Q: How does a small helical binder grip a surface where exposed aromatic and aliphatic side chains lie among arginines and acids? The target is SsuB, the ATP-binding protein of a bacterial aliphatic sulfonate importer.

Target sequence: MSGARVRLEAVSIDLGGHTVLTDVSLDIPAGSFVAVVGPSGVGKTTLLRVLAGTVAALAGRIRIERPGDGSTPQIAFVFQEPRLLPWLRTWENVALDAPGASAAERRQRAEAALAAVHLPERVFTAWPRQLSGGMAQRVALARALVTEPDLLLLDEPFSAVDALTRLRLQDYLLELWERFGFTAMLVTHDVEEAVYLADRVVLLGGKPATVREQFAIELPRPRDRGDARLAALRARILAALDAQLTDQTALTHA

Starting binder: DLEEFFEKKREKQYFNNLKELGSKEAALEDIVEKYEEADESDALTEEDKKMFFRILKRLKEKVER

A: It has to cover the nonpolar groups while leaving the charged ones paired or in water. All structures and binding outcomes here are computed, not measured. Each mutant of the three-helix binder is compared with the reference, the best design so far.

Q: In the binder's first helix, Phe5 rests on the target's Thr54, while Asn16 has no steady partner. What does F5Y/N16Q do?

A: This mutant is a better predicted binder and becomes the reference. Tyr5 keeps the Thr54 contact, Gln16 remains unengaged, and the binder's Arg10 now meets the target's Leu96. Neither mutation can be credited alone.

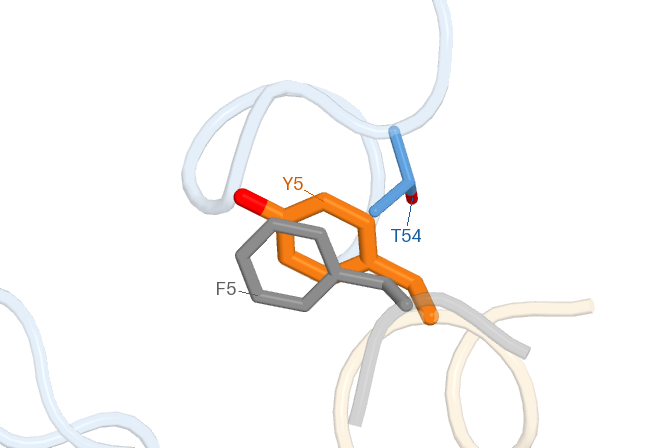
F5Y beside the target's Thr54, with the old side chain gray, the new one orange and target residues blue. In every panel, a dashed line is a polar contact in that particular model; the text counts only contacts that most of the models share.

Q: Ala43, in a binder loop, touches the target's Trp127. What about A43M?

A: It gives a poorer predicted binder. Met43 reaches the target's Gln130 as well as Trp127, but the binder's Thr45 loses the target's Arg129. The longer side chain may unsettle the loop.

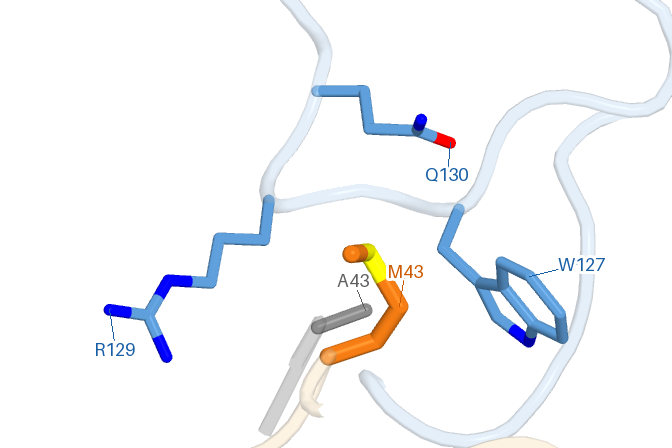
A43M with the target's Trp127, Arg129 and Gln130.

Q: Glu37, in the binder's second helix, forms a salt bridge with the target's Arg89 and lies against Trp127. How does E37N fare?

A: It is a far poorer predicted binder. Its placement is too uncertain for contacts to be read. Asparagine is shorter and less favorable in helices, which could contribute.

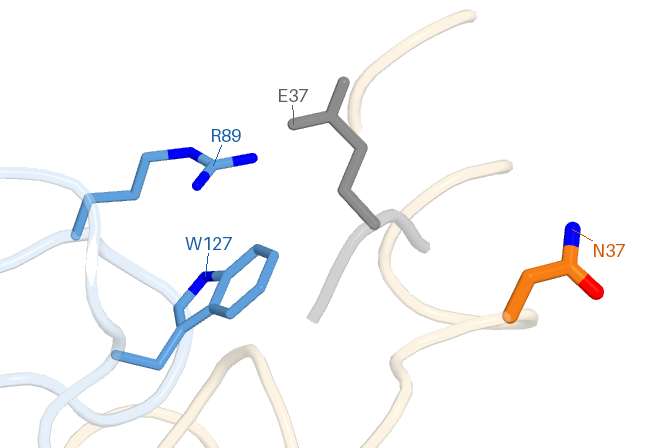
E37N overlaid on the reference pose, with the target's Arg89 and Trp127.

Q: The binder's Leu2 contacts the target's Arg49, Thr54, Phe77 and Phe79. Its Tyr14 sits among the target's Leu85, Trp87, Leu88 and Leu96, hydrogen bonding to Trp87. And L2K/Y14H?

A: The result is a much poorer predicted binder. Lys2 pairs with the target's Glu81 instead, and His14 finds no lasting contact. Both positions give up nonpolar packing, so either could be responsible.

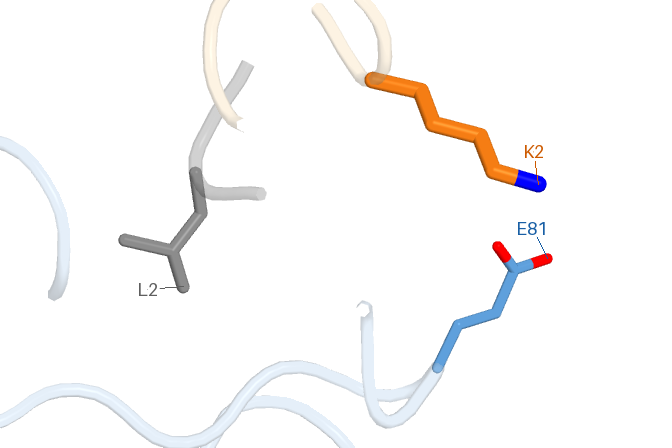
L2K near the target's Glu81, with the old binder overlaid on the mutant's pose.

Q: E37Y/F52I changes the Arg89 partner again, along with Phe52, which leans from the binder's third helix onto the target's Trp87. What happens?

A: This is a far poorer predicted binder. Tyr37 still touches Trp127 and Ile52 still touches Trp87, but the salt bridge goes, as does the binder's Tyr14 contact with Leu85. The two mutations' effects cannot be separated here.

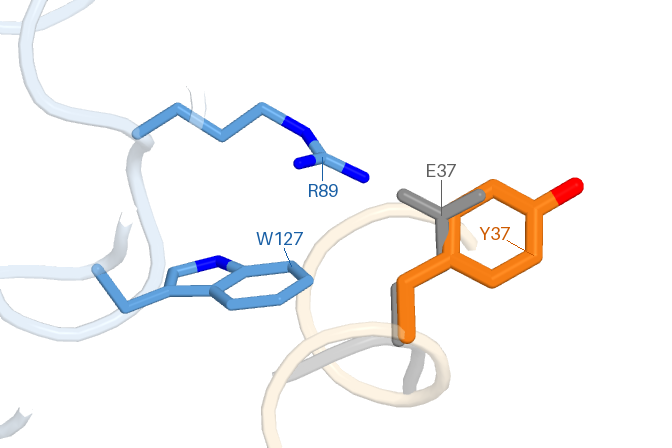
E37Y with the target's Arg89 and Trp127.

Q: The binder's Asn17 only grazes the target's Ala95, Leu96 and Arg106, while its Ala38 nestles against Trp87 and Trp127. What comes of N17F/A38F?

A: A much poorer predicted binder, with no reliable placement. A phenyl ring may not fit where alanine meets the tryptophans, though Phe17 could also be at fault.

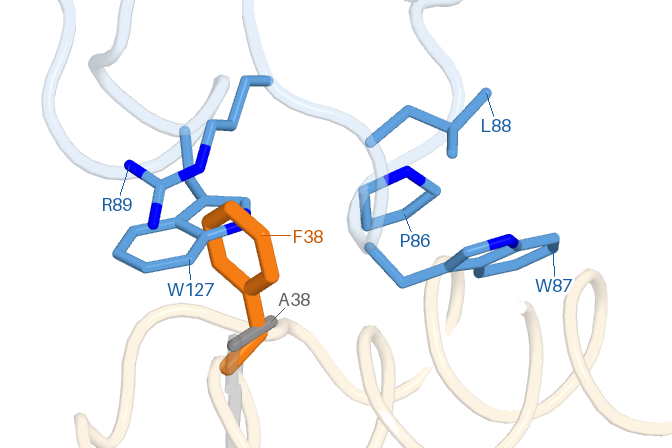
A38F overlaid on the reference pose, with the target's Pro86, Trp87, Leu88, Arg89 and Trp127.

Q: Gln13, in the binder's first helix, just brushes the target's Leu96. What does Q13L do?

A: It makes a better predicted binder and is carried forward. Leu13 settles against Leu96, plausibly covering that nonpolar side chain better than an amide can. Elsewhere, the binder's Phe6 gains the target's Arg83, while its Leu2 leaves Arg49 and its Arg10 leaves Leu96.

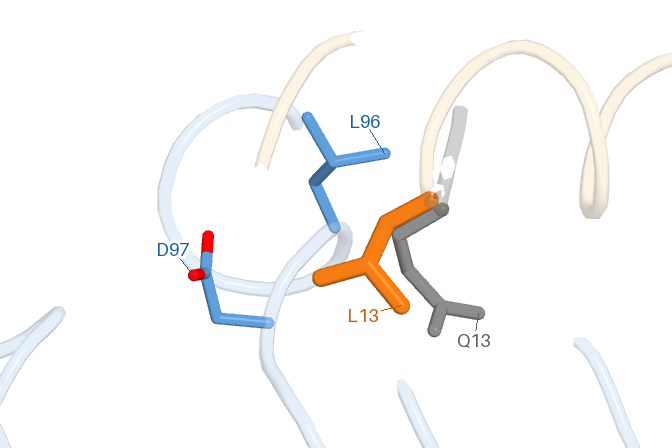
Q13L with the target's Leu96 and Asp97.

Q: What if the binder's Phe52, against the target's Trp87, changes alone, as F52M?

A: The mutant is a far poorer predicted binder. Met52 still reaches Trp87, but the binder's Leu44 loses its backbone hydrogen bond to the target's Arg129. Since the Ile52 mutant also fares badly, a rigid aromatic ring may be what supports this region.

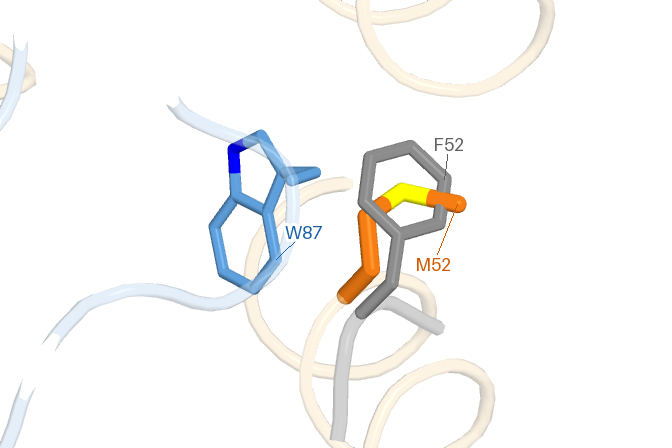
F52M beside the target's Trp87.

Q: The binder's Tyr14 still lies among the target's Leu85, Trp87, Leu88 and Leu96. What about Y14A?

A: That yields a much poorer predicted binder. Ala14 holds no steady contact, although the binder's Glu20 gains a hydrogen bond to the backbone of the target's Ala103. A methyl group presumably cannot replace the ring's packing or the hydrogen bond to Trp87.

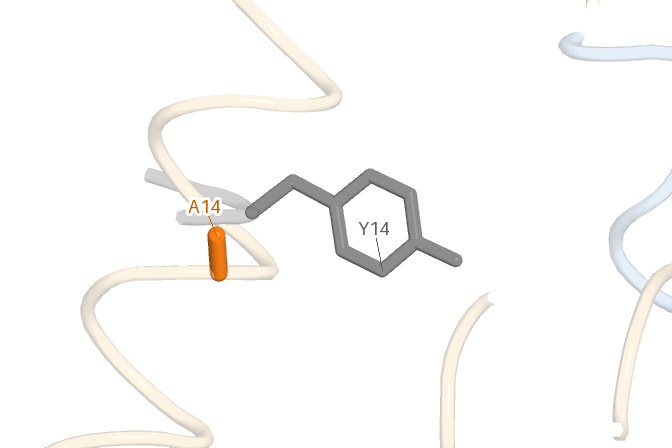
Y14A, with the old binder overlaid on the mutant's pose and no target residue close enough to draw.

Q: E37K reverses the binder charge that pairs with the target's Arg89, beside Trp127. How does it compare?

A: It is about as good a predicted binder, and the reference stays. Lys37 only skims Trp127, while the binder's Asp42 gains a backbone hydrogen bond to the target's Arg129. The salt bridge thus seems dispensable, and its loss alone cannot explain E37N. Lysine and glutamate may share a useful length and helix preference.

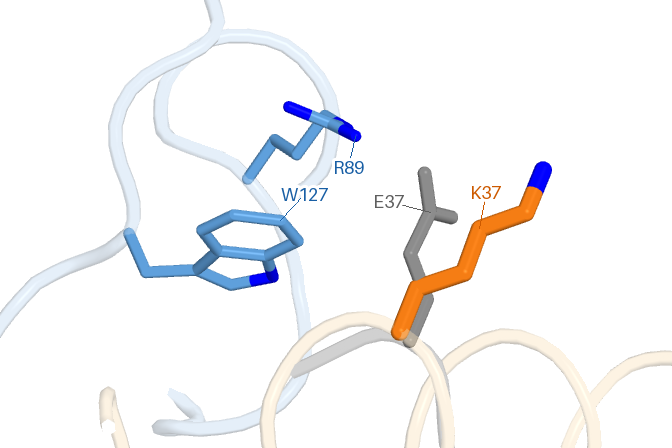
E37K with the target's Arg89 and Trp127.

Q: Y14R puts a long, charged side chain where the binder's tyrosine meets the target's Trp87 and nearby leucines. What is the result?

A: A far poorer predicted binder. Arg14 makes no stable contact, and the binder's Lys9 ends up near the target's like-charged Arg143. Length apparently cannot substitute for tyrosine's ring in this nonpolar setting.

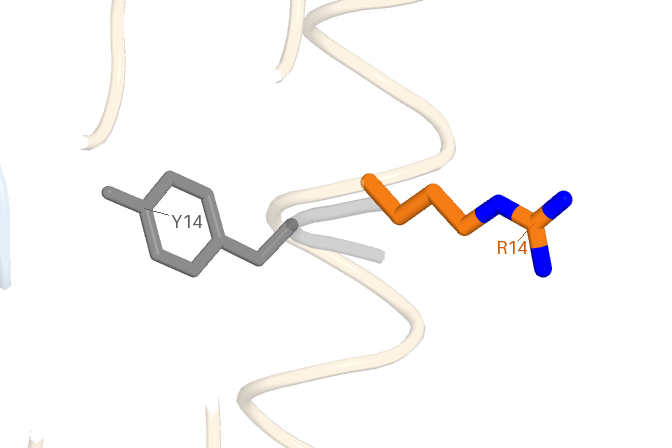
Y14R, with the old binder overlaid on the mutant's pose and no target residue within drawing range.

Q: Glu7, in the binder's first helix, forms a salt bridge with the target's Arg83. And E7R?

A: It is a poorer predicted binder. Arg7 has no steady partner, and the binder's Phe6 also loses Arg83. Repulsion between the arginines is a likely cause.

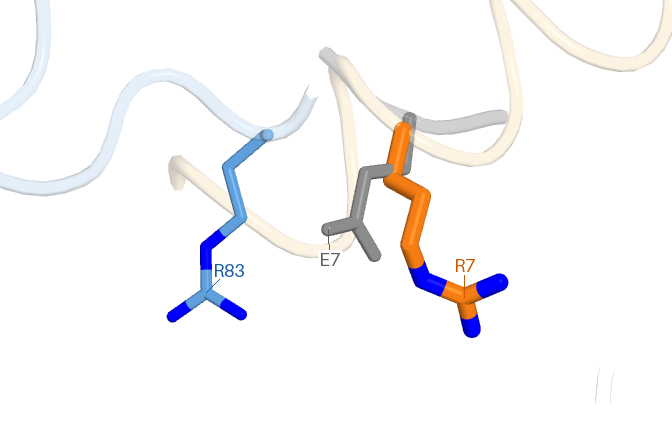
E7R beside the target's Arg83.

Q: The binder's Arg10 now hydrogen bonds to the backbone of the target's Asn93, pairs with Asp97 and presses against the like-charged Arg143. What does R10M do?

A: This mutant is a better predicted binder and takes over as the reference. Met10 lies against the target's Leu85 and Trp87, and the binder's Glu20 hydrogen bonds to the Ala103 backbone. Nonpolar packing and relief from repulsion probably outweigh the lost polar bonds.

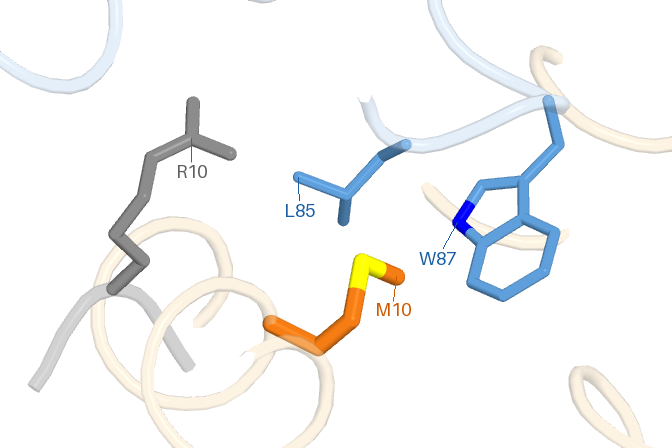
R10M with the target's Leu85 and Trp87, the old binder overlaid on the mutant's pose.

Q: In this reference, the binder's Leu2 touches the target's Arg83. Its Lys12 rests on Leu96, hydrogen bonds to that residue's backbone and pairs with Asp97. What about L2D/K12H?

A: It is a comparable predicted binder and is not kept. Asp2 forms a salt bridge with Arg83, and the binder's Asp1 adds a backbone hydrogen bond there. His12 keeps both Leu96 interactions but loses Asp97. Gains and losses may cancel.

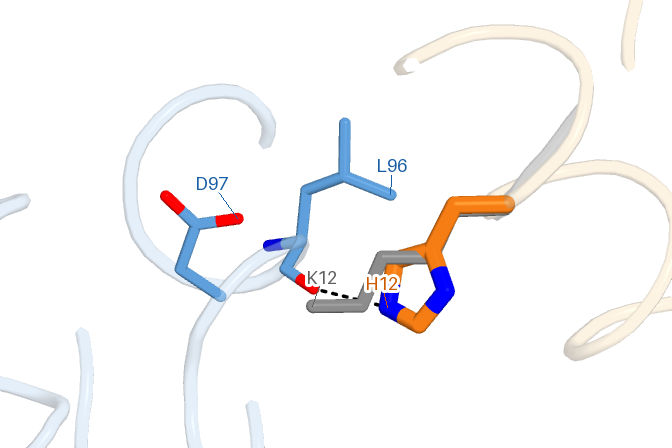
K12H with the target's Leu96 and Asp97.

Q: The binder's Gln16 now hydrogen bonds to the backbone of the target's Leu96 and touches Arg106. How does Q16L fare?

A: As a predicted binder it is essentially unchanged, so Gln16 stays. Leu16 keeps the Arg106 contact without the hydrogen bond, suggesting that bond contributes little on balance.

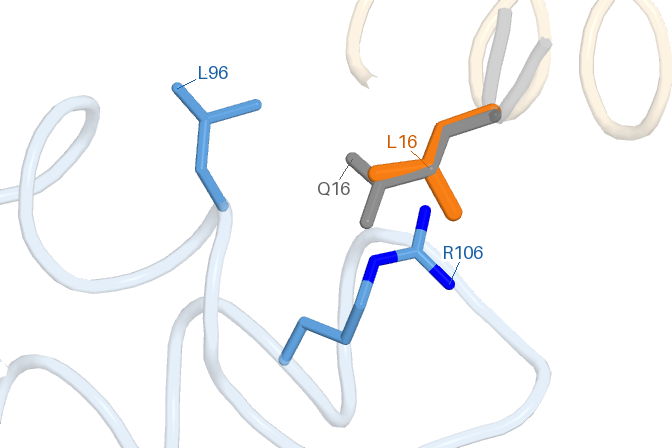
Q16L with the target's Leu96 and Arg106.

Q: Which design is best overall?

A: The one carrying F5Y/R10M/Q13L/N16Q, a far better predicted binder than the start, with a confidently modelled interface.

Final binder: DLEEYFEKKMEKLYFQNLKELGSKEAALEDIVEKYEEADESDALTEEDKKMFFRILKRLKEKVER

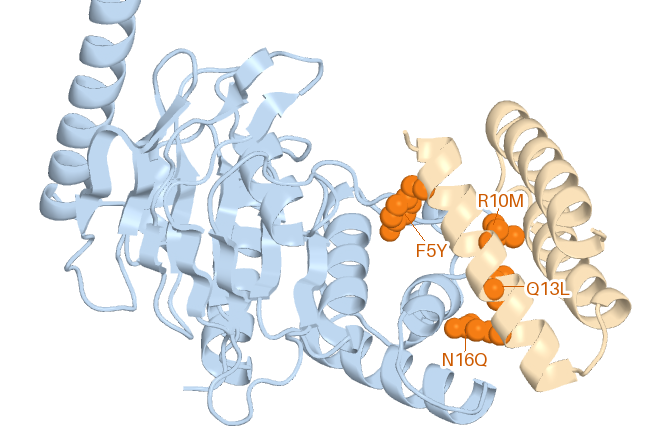
The final complex, with the target pale blue, the binder pale orange and side chains that differ from the start as orange spheres.

Q: What does this target want from a binder?

A: The predictions favor nonpolar cover for the target's stretch from Leu85 to Leu88 and for Leu96, supplied by the binder's Phe6, Met10 and Leu13. The binder's Tyr35, Ala38, Leu44, Met51, Phe52 and Ile55 surround the target's Trp87, with phenylalanine preferred at 52. Small residues seem to suit binder positions 43 and, less certainly, 38, beside the target's Trp127.

Tyrosine is favored at binder position 14, with a caveat: its replacements all precede R10M, and it makes no steady target contact in the final model, where the first helix sits differently.

Around the edges, the binder's Lys9 and Lys12 pair with the target's Asp97, and its Lys34 with Glu92. Binder position 16 accepts glutamine or leucine, and 37 accepts glutamate or lysine but not asparagine. The predictions argue against arginine at binder positions 7 and 10, where it would lie near the target's Arg83 and Arg143.